# Substitutions in a minibinder against glutaredoxin

The target was glutaredoxin, a small redox protein of the thioredoxin fold. Its site consisted mostly of loops, bordered by helices and a strand, and the binder was a 67-residue miniprotein. Nothing was tested at the bench: all structures and effects on binding came from computation.

Target sequence: MPKVILLYASWCHNCPKAEKIWRDLKEEHEFEYEEVDVESEEGQKIAQEYSVMAVPTTVIDGEVAFIGIPSKDEALESIK

Starting binder sequence: GPPLGGFTREEWHAQNLIKLARKTGERDIEKIARLYLEIAKDLIPEEEAIELARRVLDEYFRRAAAQ

Co-folded model of the target and the binder:
């Protein structure tokens, strides 16, 4: 079961769009999903570990999968 | 910024500017800011990024030189 982490920030204009894509997919598909604020201690650790400098960014199973807003089709394919 | 309260928007950008300076070995402050803008153009206006970089990296390089 893949684990999807969406890094976001409250000041990030595009982050709500990425959140909607992943939340919609979570309603119909089975995967672990977590939204992590980059302003939190956990978000800082993840961003440092994977060298993330932009939000939204999607990390799947410990690997950066998307920088920016993914398409629904690309996001769906990444969790199969 | 505060270690347990997370980072503000400005602190996020400041941290990334310093990381980019370390990663590239670049010392030209405006060049670092413009490299960062290629990643973060949708997150911070150009003029704000350059001004932040001057403030943050000038201090960073000055402290590194003093050690």

In the starting model, the binder's N-terminal loop ran alongside target Glu39. Its first helix laid Trp12 between target Trp11 and Met53, while Ile39 in its second helix and Leu43 in the following loop covered the target stretch from Met53 to Val55. Each trial made one substitution in the running best, initially this design, and was judged against it.

## The N-terminal loop and first helix

Trial 1 made R9W in the binder's first helix, where Arg9 had rested against target Trp11. The substitution was predicted to destabilize the complex severely. No reliable pose emerged, so any cause was conjecture, but a rigid indole may have fitted poorly where a flexible chain had lain.

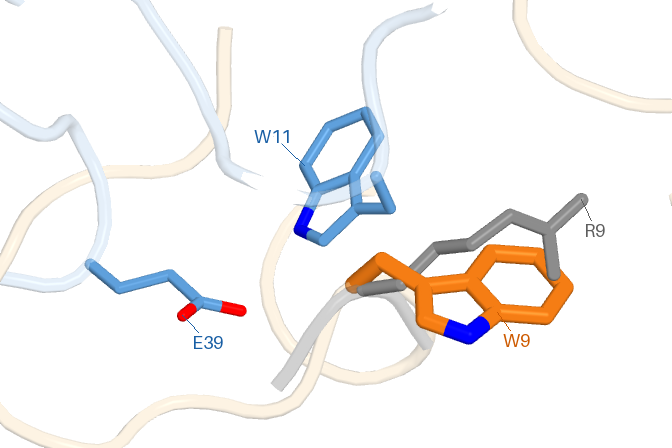
R9W laid onto the earlier pose, with the old side chain in gray, the new one in orange, and target Trp11 and Glu39 in blue. Dashes in these pictures mark polar contacts in a single prediction; a bond that most other predictions lack is treated as absent in the text.

In trial 2, T8S removed a methyl group from a binder loop residue that only grazed target Glu39. This was predicted to stabilize the complex, and the variant became the running best. Ser8 touched Glu39 just as lightly, so the contacts did not explain the gain.

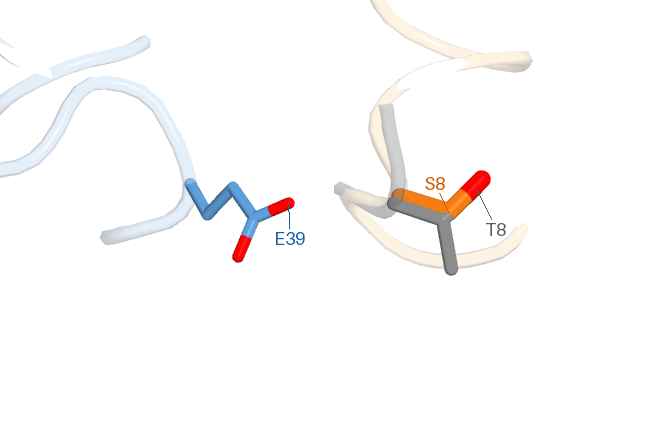
T8S beside target Glu39.

Binder Phe7 lay against target Gln44 before trial 3 introduced F7N. Predicted stability stayed about the same, and the substitution was not kept. Asn7 had no lasting target contact, and binder Arg9 lost a backbone hydrogen bond to target Glu39. Binder Ser8, however, now packed against and hydrogen-bonded to that glutamate, perhaps offsetting the losses.

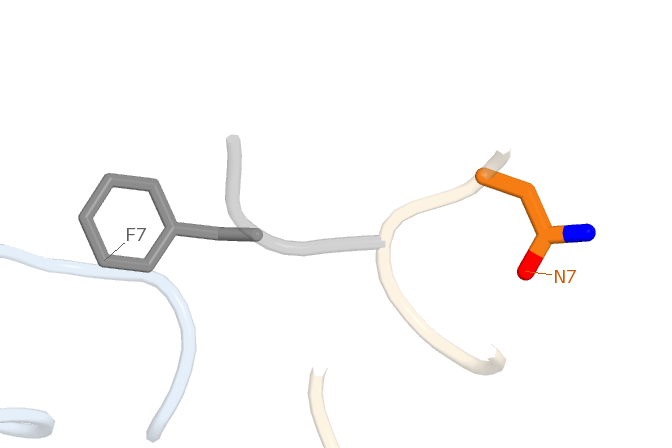
F7N with the old binder laid onto the new pose and no target residue close enough to draw.

Trial 4 tested K19R in the first helix, where binder Lys19 leaned on target Met53. The modelled complex was essentially as stable as before, so lysine stayed. Arg19 also leaned on Met53, consistent with one long, positively charged side chain standing in for another.

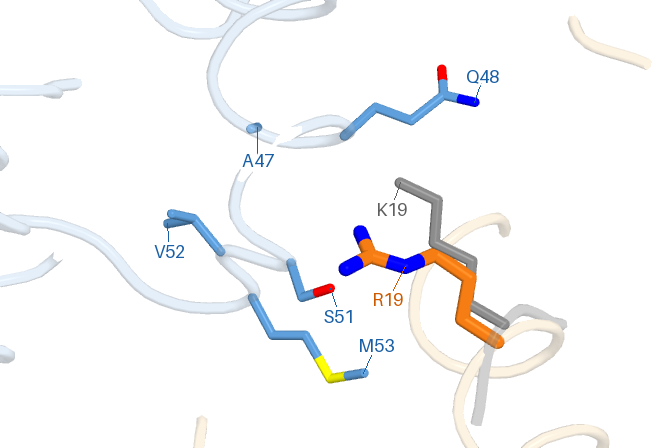
K19R with target Ala47, Gln48, Ser51, Val52 and Met53.

## The surface around target Trp11 and Met53

Trial 5, Y36L, changed a tyrosine in the binder's second helix that only brushed target Met53. A large destabilization was predicted, and the binder could not be placed with confidence. So light a contact hardly accounted for this; the ring may instead have supported the binder's own fold.

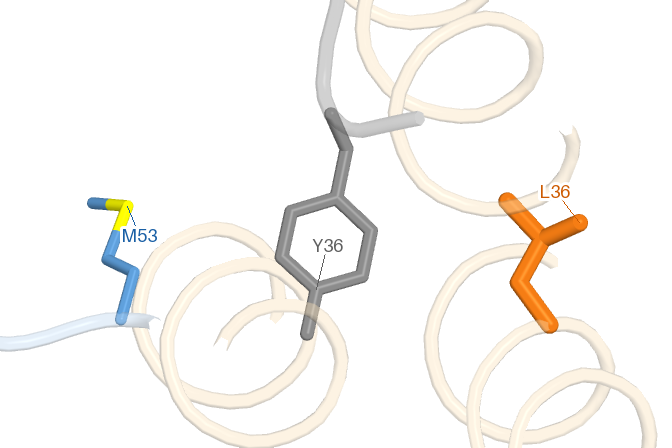
Y36L laid onto the earlier pose, near target Met53.

Binder Leu43 nestled against target Trp11, Ala54 and Val55, and trial 6 replaced it through L43F. The complex was predicted to be strongly destabilized. There was no dependable pose to inspect, though a broad, flat ring plausibly exceeded the space that leucine filled.

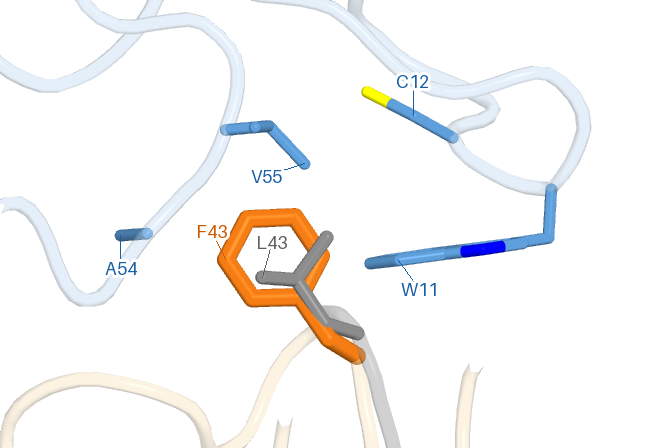
L43F among target Trp11, Cys12, Ala54 and Val55.

Trial 7 applied W12T to the binder tryptophan that spanned target Trp11, Val38, Ala47, Val52 and Met53. It was predicted to destabilize the complex greatly, leaving the binding geometry uncertain. Threonine was probably too small to cover this hydrophobic patch, and it is also less at home in a helix.

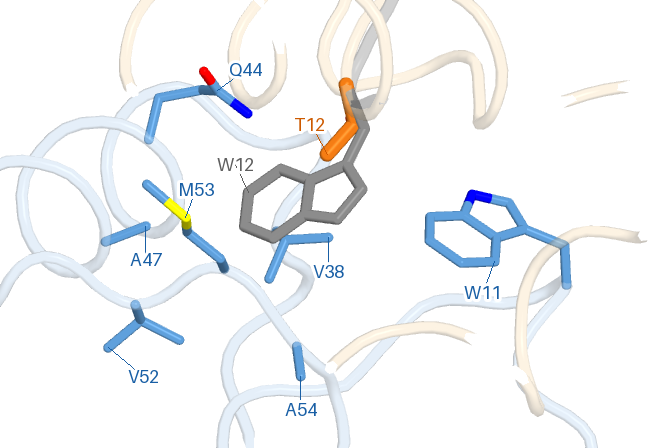
W12T laid onto the earlier pose, with target residues including Trp11, Val38, Ala47, Val52 and Met53.

In trial 8, N16I replaced a binder asparagine that touched target Met53 and hydrogen-bonded to its backbone. The prediction was a much less stable complex, without a trustworthy pose. Isoleucine's side chain cannot form hydrogen bonds, so it may have left a polar backbone group covered but unpartnered.

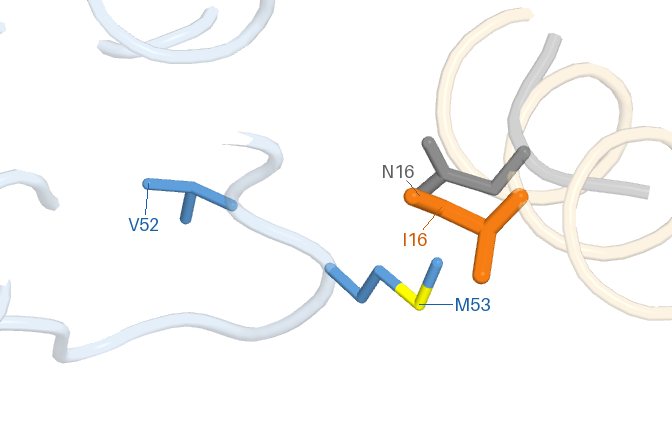
N16I beside target Val52 and Met53.

## The flanks near target Glu39 and Gln48

Trial 9 made R9I, at a binder residue that lay on target Trp11 and shared a backbone hydrogen bond with target Glu39. The substitution was predicted to destabilize the complex sharply, and no clear pose resulted. Since tryptophan had fared similarly, hydrophobicity alone seemed unable to replace arginine's reach, flexibility or positive charge near an acidic loop.

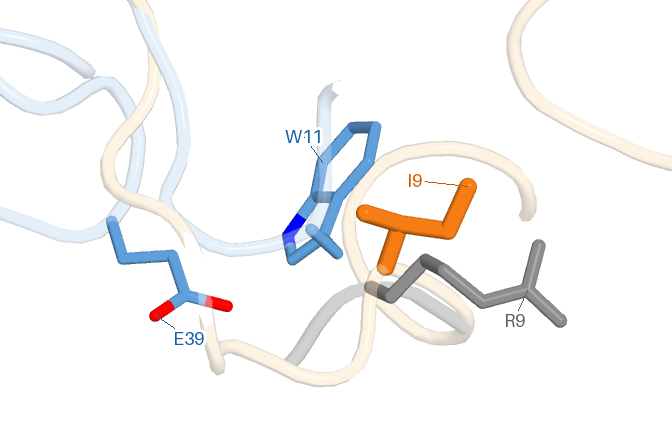
R9I laid onto the earlier pose, with target Trp11 and Glu39.

F7Y, in trial 10, added a hydroxyl to the binder ring that contacted target Gln44. It made little difference to predicted stability and was not adopted. Tyr7 reached both Glu39 and Gln44 on the target, but binder Arg9 lost its backbone hydrogen bond to Glu39, possibly an even trade.

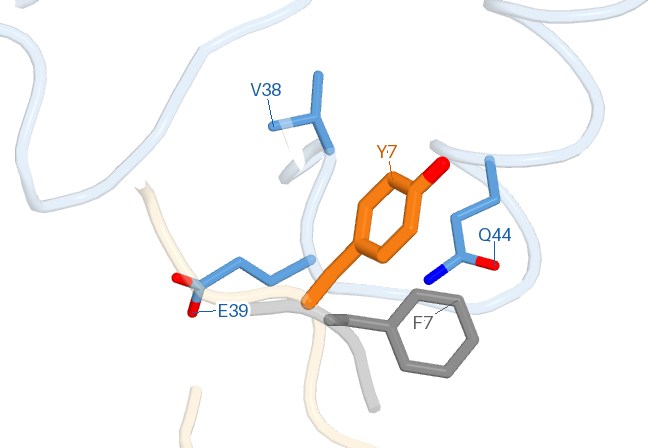
F7Y with target Val38, Glu39 and Gln44.

Trial 11 introduced K19I where binder Lys19 rested on target Met53. This was predicted to destabilize the complex, and the variant's placement was unreliable. Unlike the tolerated arginine, isoleucine is short, beta-branched and uncharged, any of which might have mattered.

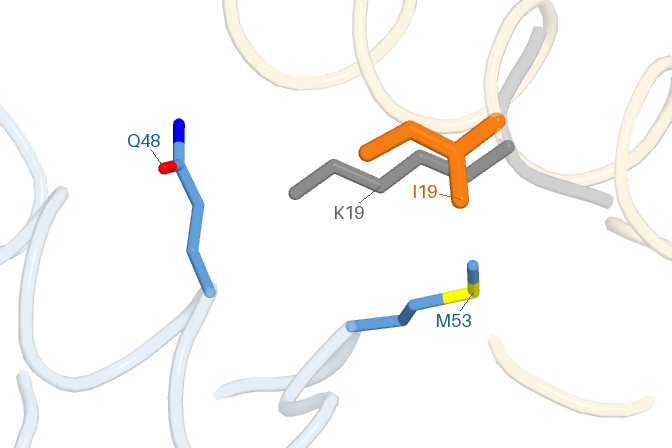
K19I near target Gln48 and Met53.

In trial 12, F7I exchanged the binder ring lying on target Gln44 for a branched aliphatic side chain. It was predicted to stabilize the complex greatly and joined T8S in the running best. Ile7 kept the Gln44 contact and formed a backbone-to-backbone hydrogen bond with target Glu39, as Phe7 had in the starting model but not after T8S. Beta branching favors an extended backbone, so isoleucine may have held the loop in position better than phenylalanine, tyrosine or asparagine.

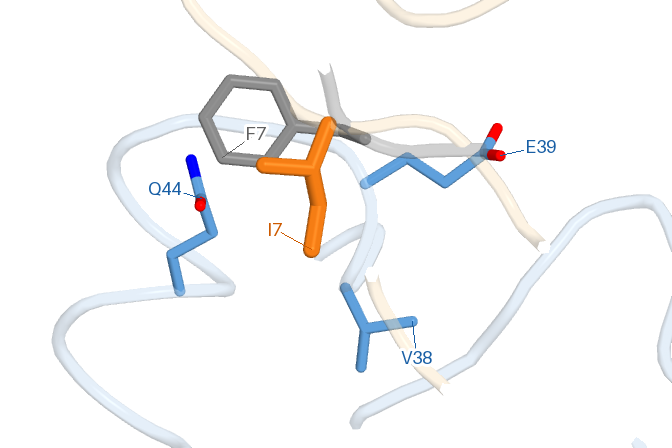
F7I with target Val38, Glu39 and Gln44.

Binder Ser8 was only in glancing contact with target Glu39 when trial 13 made S8W. Severe destabilization of the complex was predicted, with no credible pose. Taken with serine's advantage over threonine, this suggested that the position just before the helix preferred a small side chain.

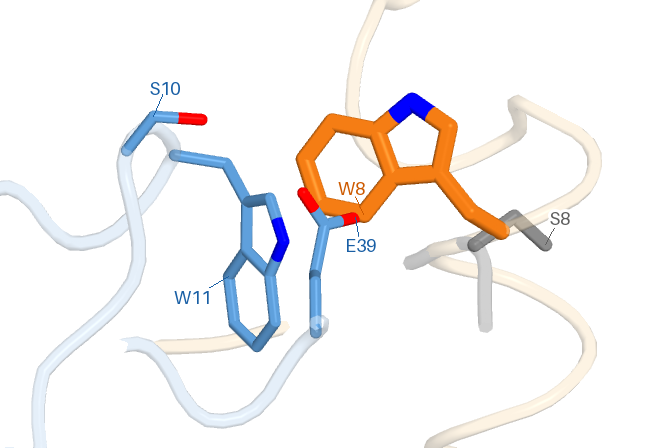
S8W laid onto the earlier pose, near target Ser10, Trp11 and Glu39.

Trial 14 tested K19Y on a running best in which binder Lys19 both touched target Met53 and hydrogen-bonded to target Gln48. The complex came out destabilized in the prediction. Tyr19 retained the Met53 contact without the hydrogen bond or the charge, implying that packing alone was insufficient here.

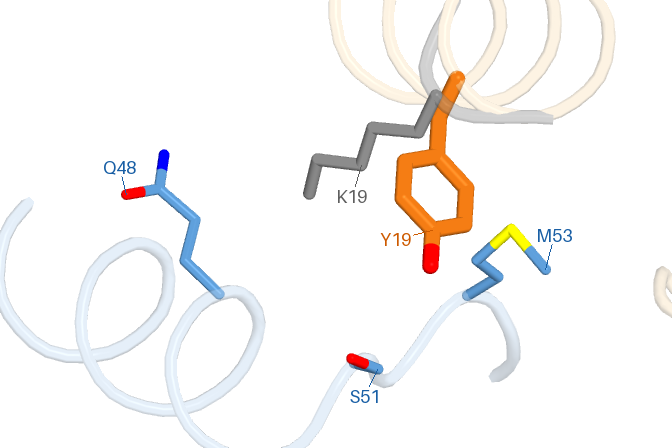
K19Y with target Gln48, Ser51 and Met53.

Trial 15, G6R, gave a side chain to a binder loop glycine that skimmed target Glu39, Ser40 and Glu41. The substitution was predicted to stabilize the complex and was carried forward. Arg6 formed salt bridges with target Asp37 and Glu39 and lay along the latter, so charge complementarity was the likely benefit. Neighboring contacts shifted too: binder Gly5 gained a backbone hydrogen bond to target Gln44, binder Ile7 settled against Glu39, and binder Pro3 lost its packing with target Glu39 and Ser40.

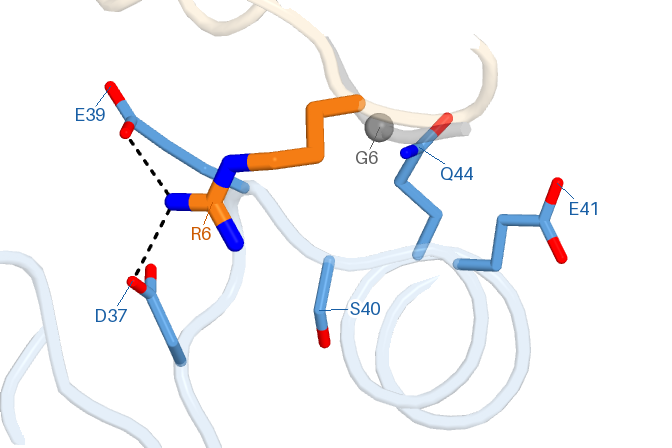
G6R with target Asp37, Glu39, Ser40, Glu41 and Gln44.

Trial 16 repeated K19R, now that binder Lys19 engaged the target through its Gln48 hydrogen bond alone. The predicted effect was again neutral, and lysine remained. Arg19 merely grazed target Ala47, Gln48, Val52 and Met53. Losing the hydrogen bond at no evident cost suggested that length and charge mattered more than that particular bond.

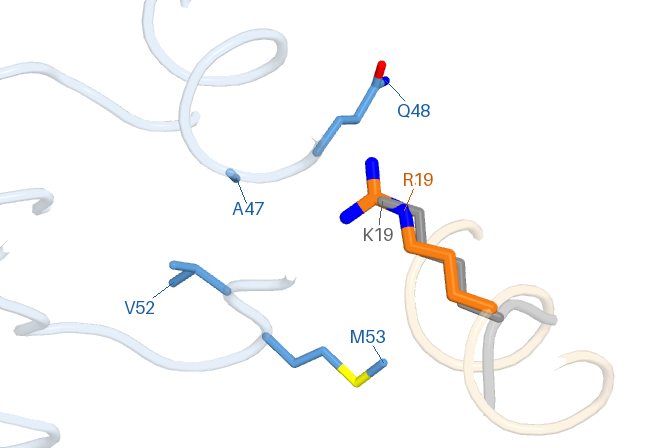
K19R near target Ala47, Gln48, Val52 and Met53.

## The first helix beside target Trp11

In trial 17, H13I replaced a binder histidine that sat against target Trp11. It was predicted to destabilize the complex and was set aside. Ile13 made no persistent target contact, and binder Ile7, Lys19 and Ile39 lost, respectively, packing with target Glu39, the hydrogen bond to Gln48 and packing with Met53. Binder Tyr36 gained contact with Met53 and a hydrogen bond to its backbone, and binder Ala40 met target Ala54. These gains apparently did not compensate, and the histidine ring may have helped seat the helix.

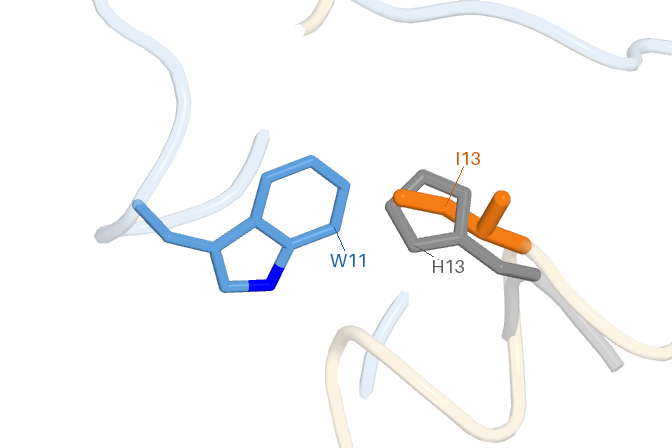
H13I beside target Trp11.

## The whole interface

The best design overall was G6R/F7I/T8S, predicted to form a far more stable complex than the starting binder, with a confidently modelled interface. All its substitutions lay in the N-terminal loop.

Final binder sequence: GPPLGRISREEWHAQNLIKLARKTGERDIEKIARLYLEIAKDLIPEEEAIELARRVLDEYFRRAAAQ

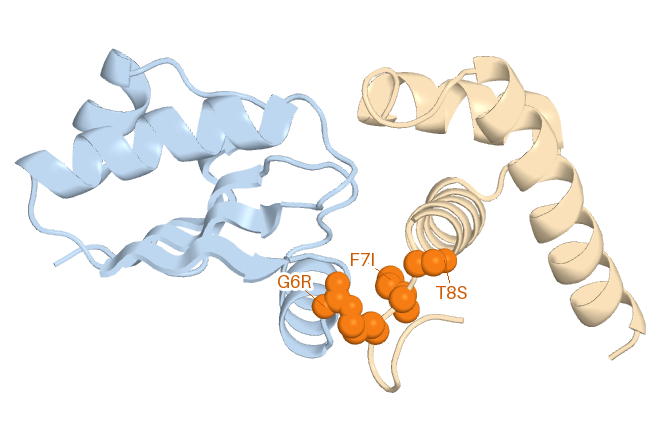
The final complex, with the target in pale blue, the binder in pale orange and the side chains that differ from the start as orange spheres.

The predictions favored a binder that covered the hydrophobic surface around target Trp11 and Met53 with a large aromatic at position 12 and a leucine at 43. Around them, they favored binder Asn16 as a polar partner for the Met53 backbone, and binder Arg9 and His13 against Trp11. Binder Tyr36 was worth retaining despite its faint contact, while binder Ile39 touched Met53 but was never varied.

Along the target's acidic edge at Asp37 and Glu39, the preferred binder loop had a positive arginine at 6, a beta-branched isoleucine at 7 and a small serine at 8. Binder position 19, near target Gln48, suited a long, positively charged side chain, either lysine or arginine. The predictions argued against added bulk at binder positions 8 and 43, against smaller side chains at 12 and 36, and against hydrophobic replacements for the polar residues at 9, 13, 16 and 19.